# Binding an acidic helix and its neighboring loop on CutA1

A protein surface rich in carboxylates and exposed backbone is already well served by water. A binder that covers it must replace the hydrogen bonds it displaces and find what nonpolar surface it can between the charges. This site on CutA1, the divalent ion tolerance protein, poses that problem with a glutamate-rich helix, the loop that follows it and part of a second helix.

The target sequence is: MTDIVIAQTTVDDEDQAMALARGAVESKLAAGAHIDAPFTAVYWWKSEIETAREWRISYMTTVARLPELEAWVSERHSYEVPQWVTLPVTGGSGAYLSWVVEETTKL

The starting binder is an antibody Fv: VH: QVQLVQSGAEVKKPGASVKVSCKASGYTFTNYKLNWMRQAPGQGLEWMGWIFPGNGRTTYADKFQGRVTFTLDTSISTAYMELSRLRSDDTAVYYCARPDPDSPLPGLQKWGQGTLVTVSS VL: DVVMTQSPLSLPVTLGQPASISCRSSQSLLSSTGARFLHWYLQKPGQSPQLLIYLGSNRAWGVPDRFSGSGSGTDFTLKISRVEAEDVGVYYCMQSLNGRSTFGQGTKLEIK

Here is the predicted structure of the unmutated complex.
């Protein structure tokens, strides 16, 4: 197990996806952020099945920064109950993992 | 650099509506939620809800659902809060607020100057 | 709705002495990632509120180290180690869990 985690959220606005990705990296809350091509989401919401076009943002960050990243994203997110899930990084190249730690050091 | 400038004080009669404006500058208006709060004289702060200017999505606190409407004029980077069927206990200072886009910190760091709304006979 | 309860509501303090304000929520404010969705604001007389503490214990920029926050779950505390005249005002806790917010009733700190 490493100290690295991937955190993910989704939005239904491409410009917001960019703002949330760039802002987190600029704030050193994530070393990098990936915005996927848009996809179709199908899910239950308030007793109805919804269909939406969404963009996924995947943040490469650390366990230490994750609480601040979650709160930062939550306050800026346009959904009332946004997706927020985390994936542990079980290994990686030493140089890449070190770079993630360096680029997420608090300002 | 981020500024939130609100409209001036208003005096209204019970049963009327009021519309308070919040003009934003110093950031991309459509990319960030804007929150509305109020504070009655001698009372605590109450959160009323937020609007996301990029698509107009809103969330209202349960207390205000059905009486408050948030709207936008994105061409002038301005948000509006309209409260209808005013009562005397709606007398309060109304604030818009948001996180600081230049800060990595969570929390509402940028507040408008407040707008006093007085509801009296 | 999450209910936030502050105590005390009125807090007269002698200059240079410590102060402590507590805040209790009706449900846990701790996320599965360890984020504590609890913040502290100070509203000085005649001013808009200003952020003091975020995520339970982190000082906002420019906030002196005599201010500290602690707690988790449903119980949170703001402490001032040595009260100064500029600390007068009303202190609010605020929760921001699940895209909604609630303020505590406020604690008015006065110099006696």
């Amino acid at each position: 197990m490493t100290d690295i985690v991937i955190a993910q959220t989704t939005v239904d606005d491409e410009d917001q996806a960019m703002a949330l990705a760039r802002g987190a990296v600029e704030s050193k809350l994530a070393a990098g952020a990936h915005i996927d091509a848009p996809f179709t989401a199908v899910y239950w919401w308030k007793s109805e099945i919804e269909t939406a076009r969404e963009w996924r943002i995947s943040y490469m960050t650390t366990v230490a920064r994750l609480p601040e990243l979650e709160a930062w994203v939550s306050e800026r997110h346009s959904y009332e109950v946004p997706q927020w899930v985390t994936l542990p990084v079980t290994g990686g190249s030493g140089a890449y993992l070190s770079w993630v730690v360096e680029e997420t050091t608090k300002l | 650099q981020v500024q939130l400038v609100q409209s001036g004080a208003e005096v209204k009669k019970p049963g009327a509506s009021v519309k308070v404006s919040c003009k934003a500058s110093g950031y991309t208006f459509t990319n960030y939620k804007l929150n509305w709060m109020r504070q009655a004289p001698g009372q605590g702060l109450e959160w009323m809800g937020w609007i996301f200017p990029g698509n107009g999505r809103t969330t209202y606190a349960d207390k205000f659902q059905g009486r408050v409407t948030f709207t936008l004029d994105t061409s002038i980077s301005t948000a509006y809060m309209e409260l209808s069927r005013l009562r005397s206990d709606d007398t309060a200072v109304y604030y818009c607020a948001r996180p600081d886009p230049d800060s990595p910190l969570p929390g509402l760091q940028k507040w408008g100057q407040g707008t006093l709304v007085t509801v009296s006979s | 709705d999450v209910v936030m309860t502050q105590s005390p509501l009125s807090l007269p303090v002698t200059l240079g002495q410590p102060a402590s304000i507590s805040c209790r929520s009706s449900q846990s404010l701790l996320s599965s990632t360890g984020a504590r969705f609890l913040h502290w604001y100070l509203q000085k007389p005649g001013q808009s509120p200003q952020l003091l503490i975020y995520l339970g214990s982190n000082r906002a920029w420019g906030v002196p180290d005599r201010f500290s926050g602690s707690g988790s779950g449903t119980d949170f505390t703001l402490k001032i180690s040595r009260v100064e005249a500029e600390d007068v005002g009303v202190y609010y806790c605020m929760q921001s869990l699940n895209g909604r917010s609630t303020f505590g009733q406020g604690t008015k700190l006065e110099i006696k």

Residues are numbered sequentially along each chain, without an antibody numbering scheme. All structures here are models, and all binding effects are predicted from them rather than measured. Each step makes one or more substitutions in the parent, meaning the best design so far.

## The heavy-chain edge near target Q16

Step 1 is heavy-chain G54S, and with it in place the binder is predicted to outperform the parent. The glycine, in CDR-H2, only grazes target D13, whereas serine hydrogen-bonds to target Q16. Nearby, heavy-chain F52 gains contact with target R76 and H77, and heavy-chain K33 trades a bond to the backbone of target H77 for a main-chain bond with target E75. A small hydroxyl probably suits this spot because it reaches the glutamine amide while adding little bulk. G54S is carried forward.

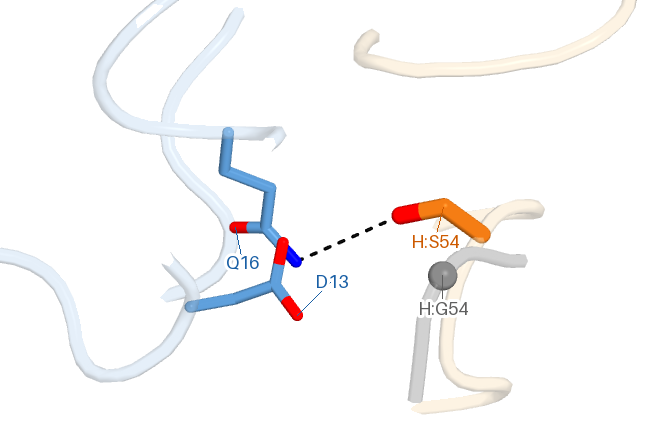
Heavy-chain G54S beside target D13 and Q16, with the old side chain in gray, the new one in orange and target residues in blue. The close-ups each come from a single predicted structure, whose polar contacts are dashed; the text counts only contacts that most of the models share.

Step 2 combines heavy-chain N31T/S54N with light-chain N98R. Swapped into the parent, these changes severely impair predicted binding. Heavy-chain T31 keeps the contact with target A19 and adds a backbone hydrogen bond to target Q16, but heavy-chain N54 bonds to target D13 in place of Q16. Light-chain R98 merely brushes target E80. Losing the serine's bond may contribute, though the three effects cannot be separated. The parent stays.

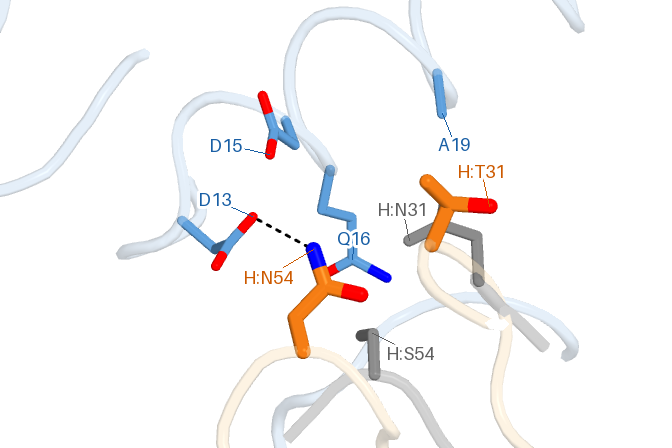
Heavy-chain N31T/S54N with target D13, D15, Q16 and A19.

## The light-chain side of the interface

Step 3 pairs heavy-chain S103E with light-chain F37Y, and computed affinity falls relative to the parent. The tyrosine keeps the ring's contacts with target E70 and A71 and adds a hydrogen bond to E70. In CDR-H3, the glutamate loses the serine's faint contacts with target W72 and R76. Extra negative charge near an acidic helix may be costly, or the new hydroxyl may not repay the water it displaces. Neither substitution is kept.

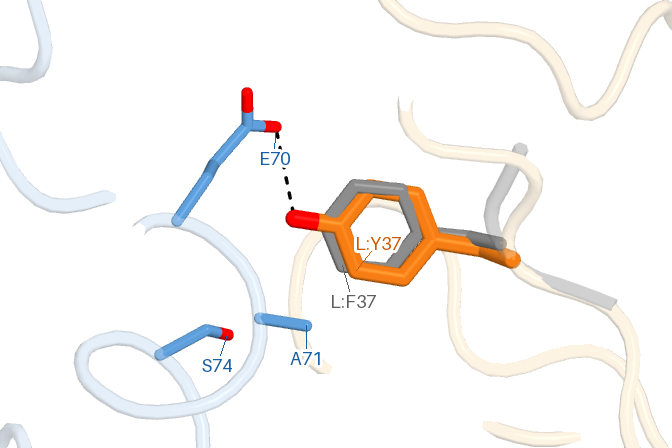
Light-chain F37Y with target E70, A71 and S74.

Step 4 is light-chain N58G, and what it produces in the model is essentially unaltered binding. This CDR-L2 asparagine only skims target K106, and glycine makes no lasting contact. So marginal a contact apparently contributes little, and the parent is retained.

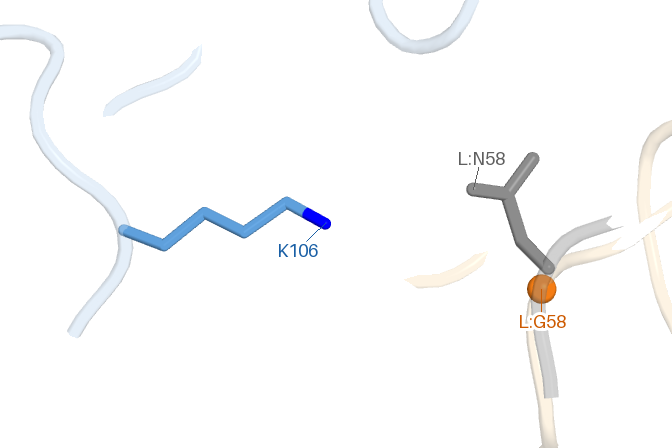
Light-chain N58G near target K106.

## CDR-H2 and the loop after the helix

Step 5 tests heavy-chain F52L/T59R, which badly hurts predicted binding. The phenylalanine lies against target Q16, R76, H77 and S78, bridging two parts of the site, while leucine reaches only S78. Arginine still touches target E80 but lacks the threonine's hydrogen bond, and the salt bridge from light-chain R100 to that glutamate disappears too. Either substitution could be responsible, and both are dropped. Notice that placing a positive residue beside a carboxylate does not guarantee a salt bridge.

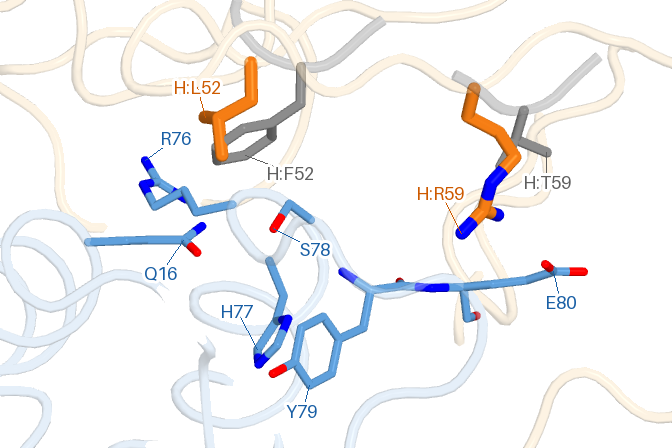
Heavy-chain F52L/T59R with target Q16 and R76 through E80.

## Around target E70 and E80

Step 6 brings heavy-chain L108S and light-chain S31T, and the variant is expected to surpass the parent. In CDR-L1, threonine preserves the serine's hydrogen bond to target E70 and also rests against that residue, plausibly through its extra methyl group. Heavy-chain position 108 has no consistent target contact before or after, so any effect there is probably indirect. Heavy-chain K33 also exchanges its main-chain bond with target E75 for its earlier bond to target H77. Both substitutions are carried forward, and neither can be credited alone.

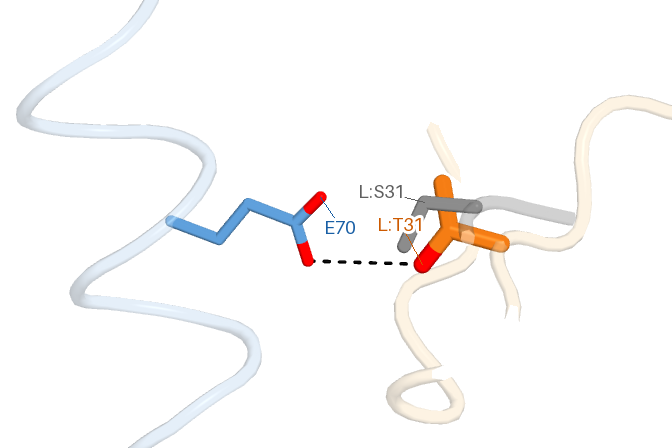
Light-chain S31T with target E70.

Step 7 is light-chain A35F/W61Y, with which the binder is predicted to underperform the parent by a wide margin. Alanine sits against target P67. Phenylalanine extends to target E70 as well, and light-chain T31 loses its hold on that glutamate. The other substitution removes a glancing contact with target L107. Crowding in CDR-L1 is a reasonable suspicion, although this pair does not isolate it. The parent stands.

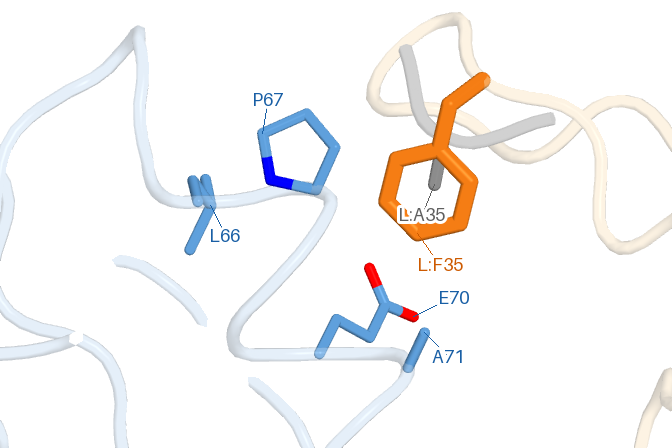
Light-chain A35F with target L66, P67, E70 and A71.

Step 8 swaps light-chain R100L into the parent and does not appreciably alter predicted binding. This CDR-L3 arginine forms a salt bridge with target E80 in the starting model, but it has no persistent contact in the current parent, and neither does leucine. A salt bridge that comes and goes between models may be worth little. The arginine stays.

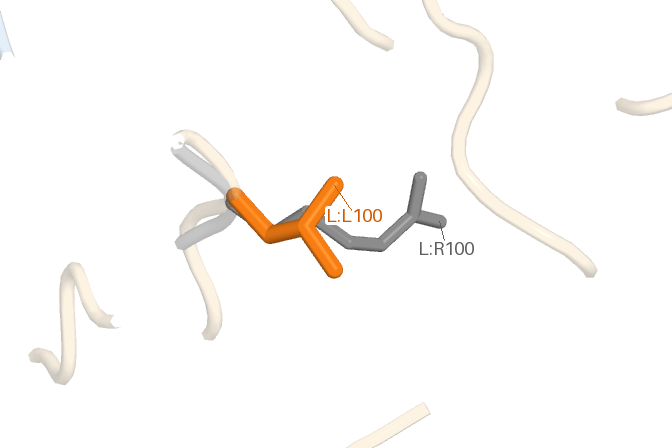
Light-chain R100L, with no target residue near enough to be drawn.

## CDR-H3 and the end of the helix

In step 9, heavy-chain S54H/G107H, predicted affinity falls steeply. Heavy-chain H107 keeps the glycine's backbone hydrogen bond to target E75 and adds contact with it. Heavy-chain H54 leaves target Q16 for target D13, as asparagine does in step 2. That repetition suggests that a larger residue at position 54 takes a less useful partner, but replacing a glycine could also strain CDR-H3. The pair is discarded.

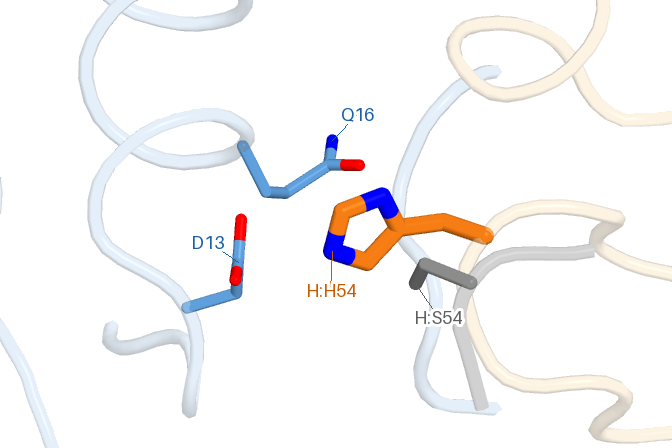
Heavy-chain S54H with target D13 and Q16.

Step 10 is heavy-chain F29D/D102E/Q109Y, and what it produces is tighter predicted binding. None of the old residues has a steady target contact, and of the new ones only the tyrosine brushes the target, at E75. Elsewhere, heavy-chain K33 bonds to the backbone of target E75 and Y79 in place of H77, heavy-chain N31 meets target Q16, and light-chain T31 lets go of target E70. Direct contacts do not explain the gain, which may come from how the loops settle. All three substitutions join the parent.

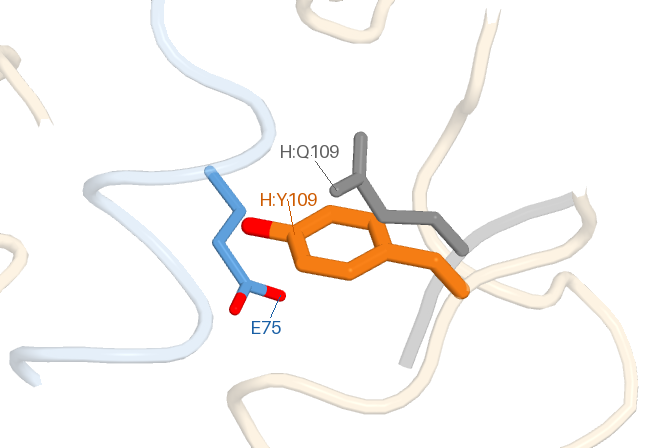
Heavy-chain Q109Y near target E75.

Step 11 evaluates heavy-chain P99N/D100S, which hurts modelled binding. Proline lies against target E75, whereas asparagine contacts target R76, and heavy-chain position 100 only grazes R76 either way. Heavy-chain K33 loses its bonds to the backbone of target E75 and Y79, and heavy-chain W50 loses target Y79. The rigid proline may help position these neighbors. The parent is unchanged.

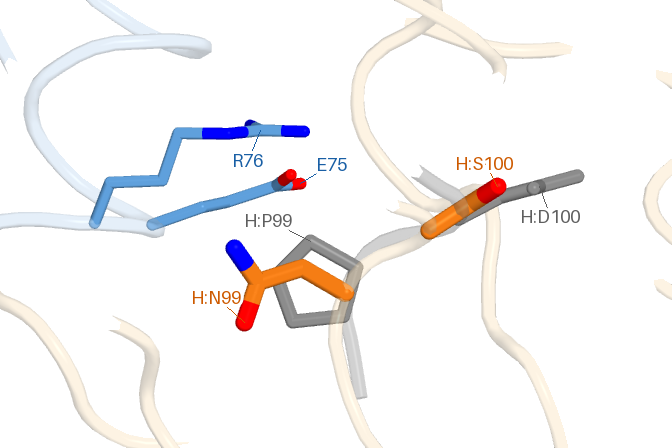
Heavy-chain P99N/D100S with target E75 and R76.

Step 12 joins heavy-chain N31Y/P104L to light-chain F37E, and the variant is expected to fall far short of the parent. The tyrosine adds target D15 to the existing contacts with Q16 and A19, and the leucine keeps the proline's contact with target S27. The glutamate, however, loses the ring's contacts with target E70 and A71. Replacing an aromatic face with a carboxylate beside another carboxylate is the likeliest cause, though it is not tested alone. None of the three is kept.

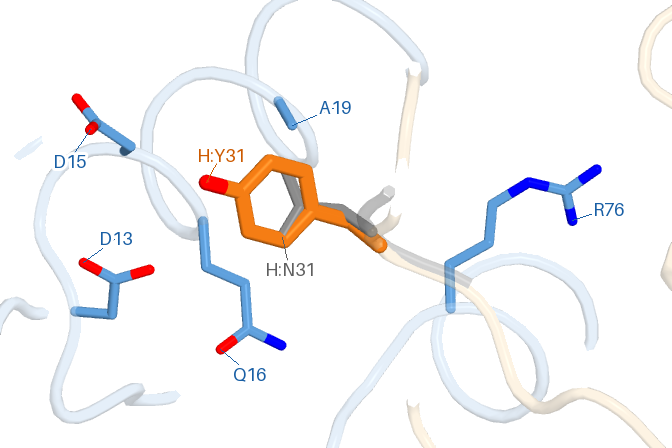
Heavy-chain N31Y with target D13, D15, Q16, A19 and R76.

Step 13 is heavy-chain P99E, and with it the binder is predicted to underperform the parent. As in step 11, the contact moves from target E75 to R76, and heavy-chain K33 and W50 suffer the same losses. Light-chain T31 regains target E70 without rescuing the design. This single substitution ties the cost to heavy-chain position 99. Since a neutral and an acidic replacement cause similar shifts, loss of the proline seems a better explanation than charge alone. The proline stays.

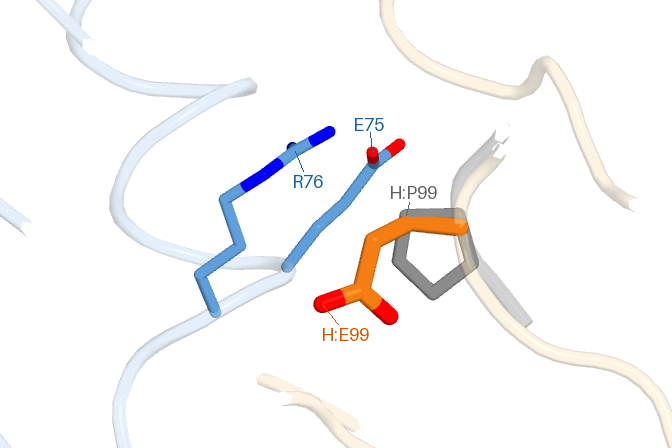
Heavy-chain P99E with target E75 and R76.

## The aromatic contacts and the light-chain rim

Step 14 swaps in heavy-chain W50K/P106I, which greatly impairs predicted binding. Tryptophan covers target Y79 and E80, while lysine finds no stable partner despite its complementary charge. Isoleucine keeps the proline's contacts with target E68 and A71 and adds W72, but heavy-chain K33 again loses its bonds to target E75 and Y79. Removing the broad indole, loosening CDR-H3, or both could account for the result. The pair is not adopted.

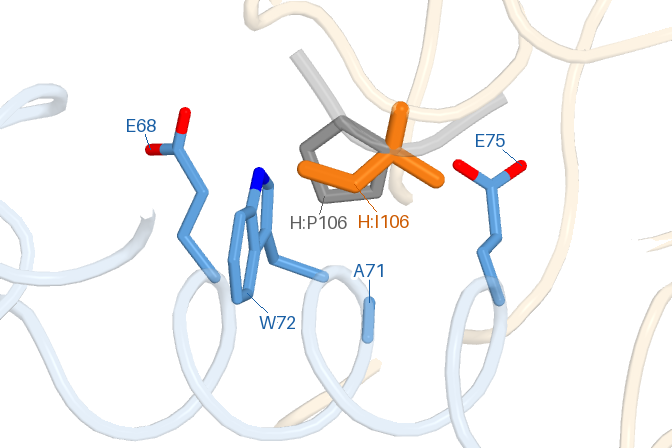
Heavy-chain P106I with target E68, A71, W72 and E75.

In step 15, light-chain N98D, computed affinity stays about level. Asparagine lightly touches target E80 and V81, and aspartate just reaches E80. Heavy-chain W50 shifts from target Y79 and E80 to S78, and heavy-chain K33 loses its bond to target Y79. Those losses are tolerated here, so they are unlikely to explain the earlier declines by themselves. The parent is retained.

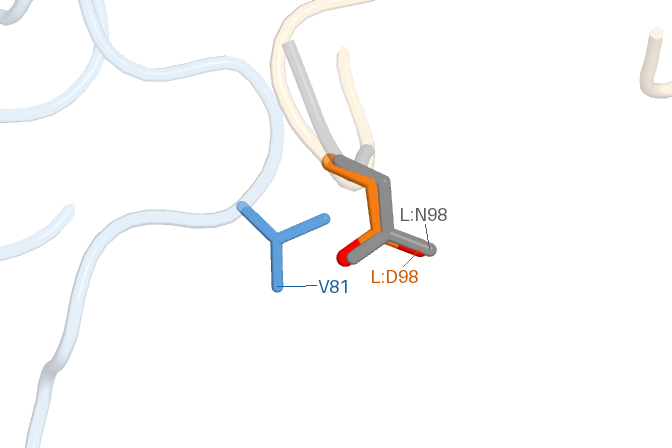
Light-chain N98D near target V81.

Step 16 combines heavy-chain F52L with light-chain A35F/L55Y, and what it produces is much weaker predicted binding. In the parent, heavy-chain F52 spans target Q16 and R76 through S78, light-chain A35 meets target P67, and light-chain L55 nestles against target P67, E68 and A71. The variant cannot be placed reliably on the target, so there are no new contacts to interpret. F52L and A35F each appear in an earlier large decline, but never alone. All three are dropped.

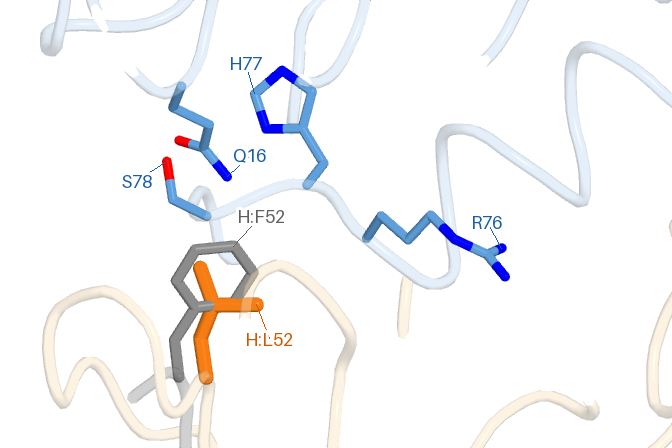
Heavy-chain F52L with target Q16, R76, H77 and S78.

Step 17 tests light-chain G34R, which neither helps nor hurts predicted binding to any clear degree. Both glycine and arginine make only slight contact with target P67, suggesting that the long side chain remains mostly in solvent. Heavy-chain W50 again loses target Y79 at no evident cost. The glycine stays.

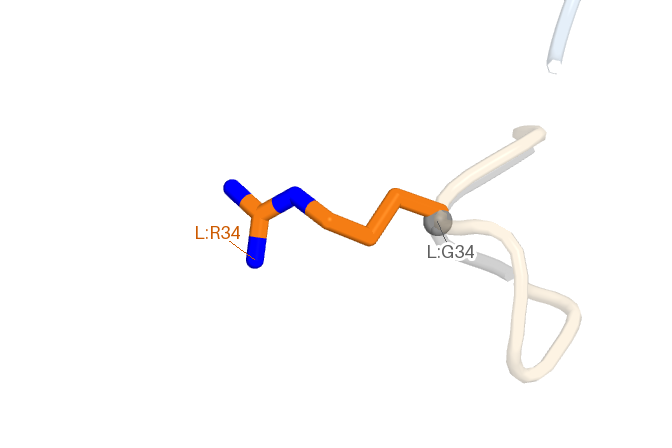
Light-chain G34R, with no target residue close enough to show.

Step 18 is heavy-chain K33R/F52S, and the variant is expected to roughly equal the parent. Of the phenylalanine's contacts, serine retains only target S78. Arginine keeps the lysine's bonds to the backbone of target S74 and Y79, adds one to H77 and leans on E75 and R76, although the main-chain bond to E75 is lost. Heavy-chain Y32 also gains target W72 and R76. The guanidinium's extra donors may offset the missing ring, or the ring may matter less than steps 5 and 16 suggest. The parent is kept.

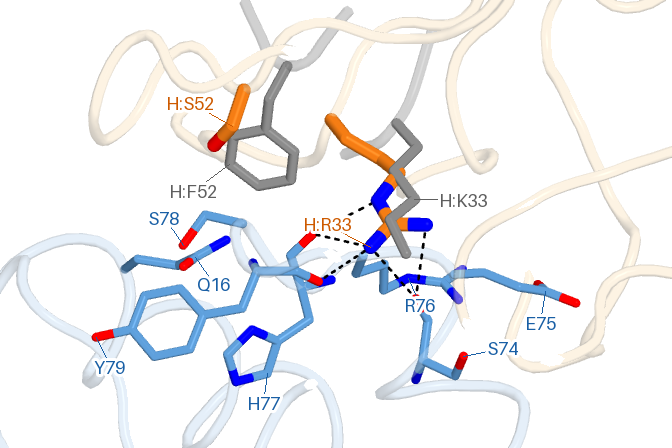
Heavy-chain K33R/F52S with target Q16 and S74 through Y79.

## The whole interface

The best design is the parent formed in step 10, carrying heavy-chain F29D/G54S/D102E/L108S/Q109Y and light-chain S31T. It is predicted to bind far better than the starting Fv, and its interface is modelled with confidence.

Its sequence is: VH: QVQLVQSGAEVKKPGASVKVSCKASGYTDTNYKLNWMRQAPGQGLEWMGWIFPSNGRTTYADKFQGRVTFTLDTSISTAYMELSRLRSDDTAVYYCARPDPESPLPGSYKWGQGTLVTVSS VL: DVVMTQSPLSLPVTLGQPASISCRSSQSLLTSTGARFLHWYLQKPGQSPQLLIYLGSNRAWGVPDRFSGSGSGTDFTLKISRVEAEDVGVYYCMQSLNGRSTFGQGTKLEIK

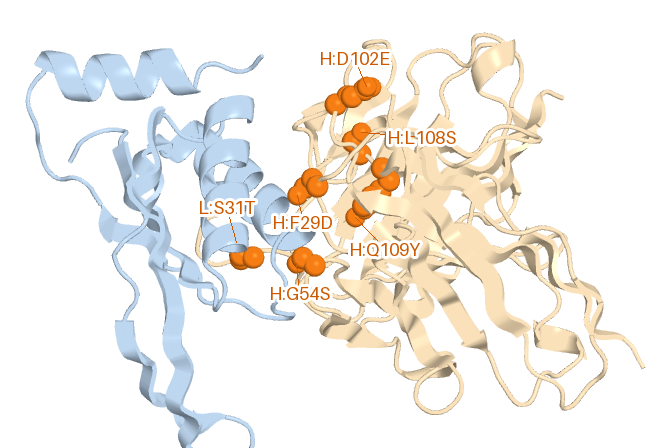
The final complex, with the target in pale blue, the binder in pale orange and the side chains that differ from the start as orange spheres.

At the end of the target's acidic helix, the predictions favor a long hydrogen-bond donor that reaches exposed backbone, as heavy-chain K33 does at target S74 and Y79. Beside it, the aromatic heavy-chain W50 and F52 cover the following loop, although arginine at 33 with serine at 52 is a comparable alternative. The clearest preferences, each supported by a single substitution, are a small hydroxyl at heavy-chain 54 for target Q16 and a proline at heavy-chain 99 against target E75. The favored design also keeps heavy-chain R57 paired with target D12, heavy-chain T59 bonded to target E80, and the backbone of heavy-chain G107 bonded to target E75.

Along the helix, the predictions favor nonpolar cover around target P67 and A71: a small light-chain A35, an aromatic light-chain F37, and the aliphatic light-chain L55 and heavy-chain P106. The flanking target glutamates, E70 and E68, take hydrogen bonds from the neutral light-chain T33 and Y54.

The models argue against replacing heavy-chain P99. Less certainly, because the evidence comes from combined substitutions, they also disfavor bulk at heavy-chain 54 or light-chain 35 and charged residues in place of heavy-chain W50 or light-chain F37. The substitutions tried at light-chain 34, 58, 98 and 100 make little predicted difference on their own. Although the site is acidic, the predictions favor close fit and well-placed hydrogen bonds over simply adding positive charge.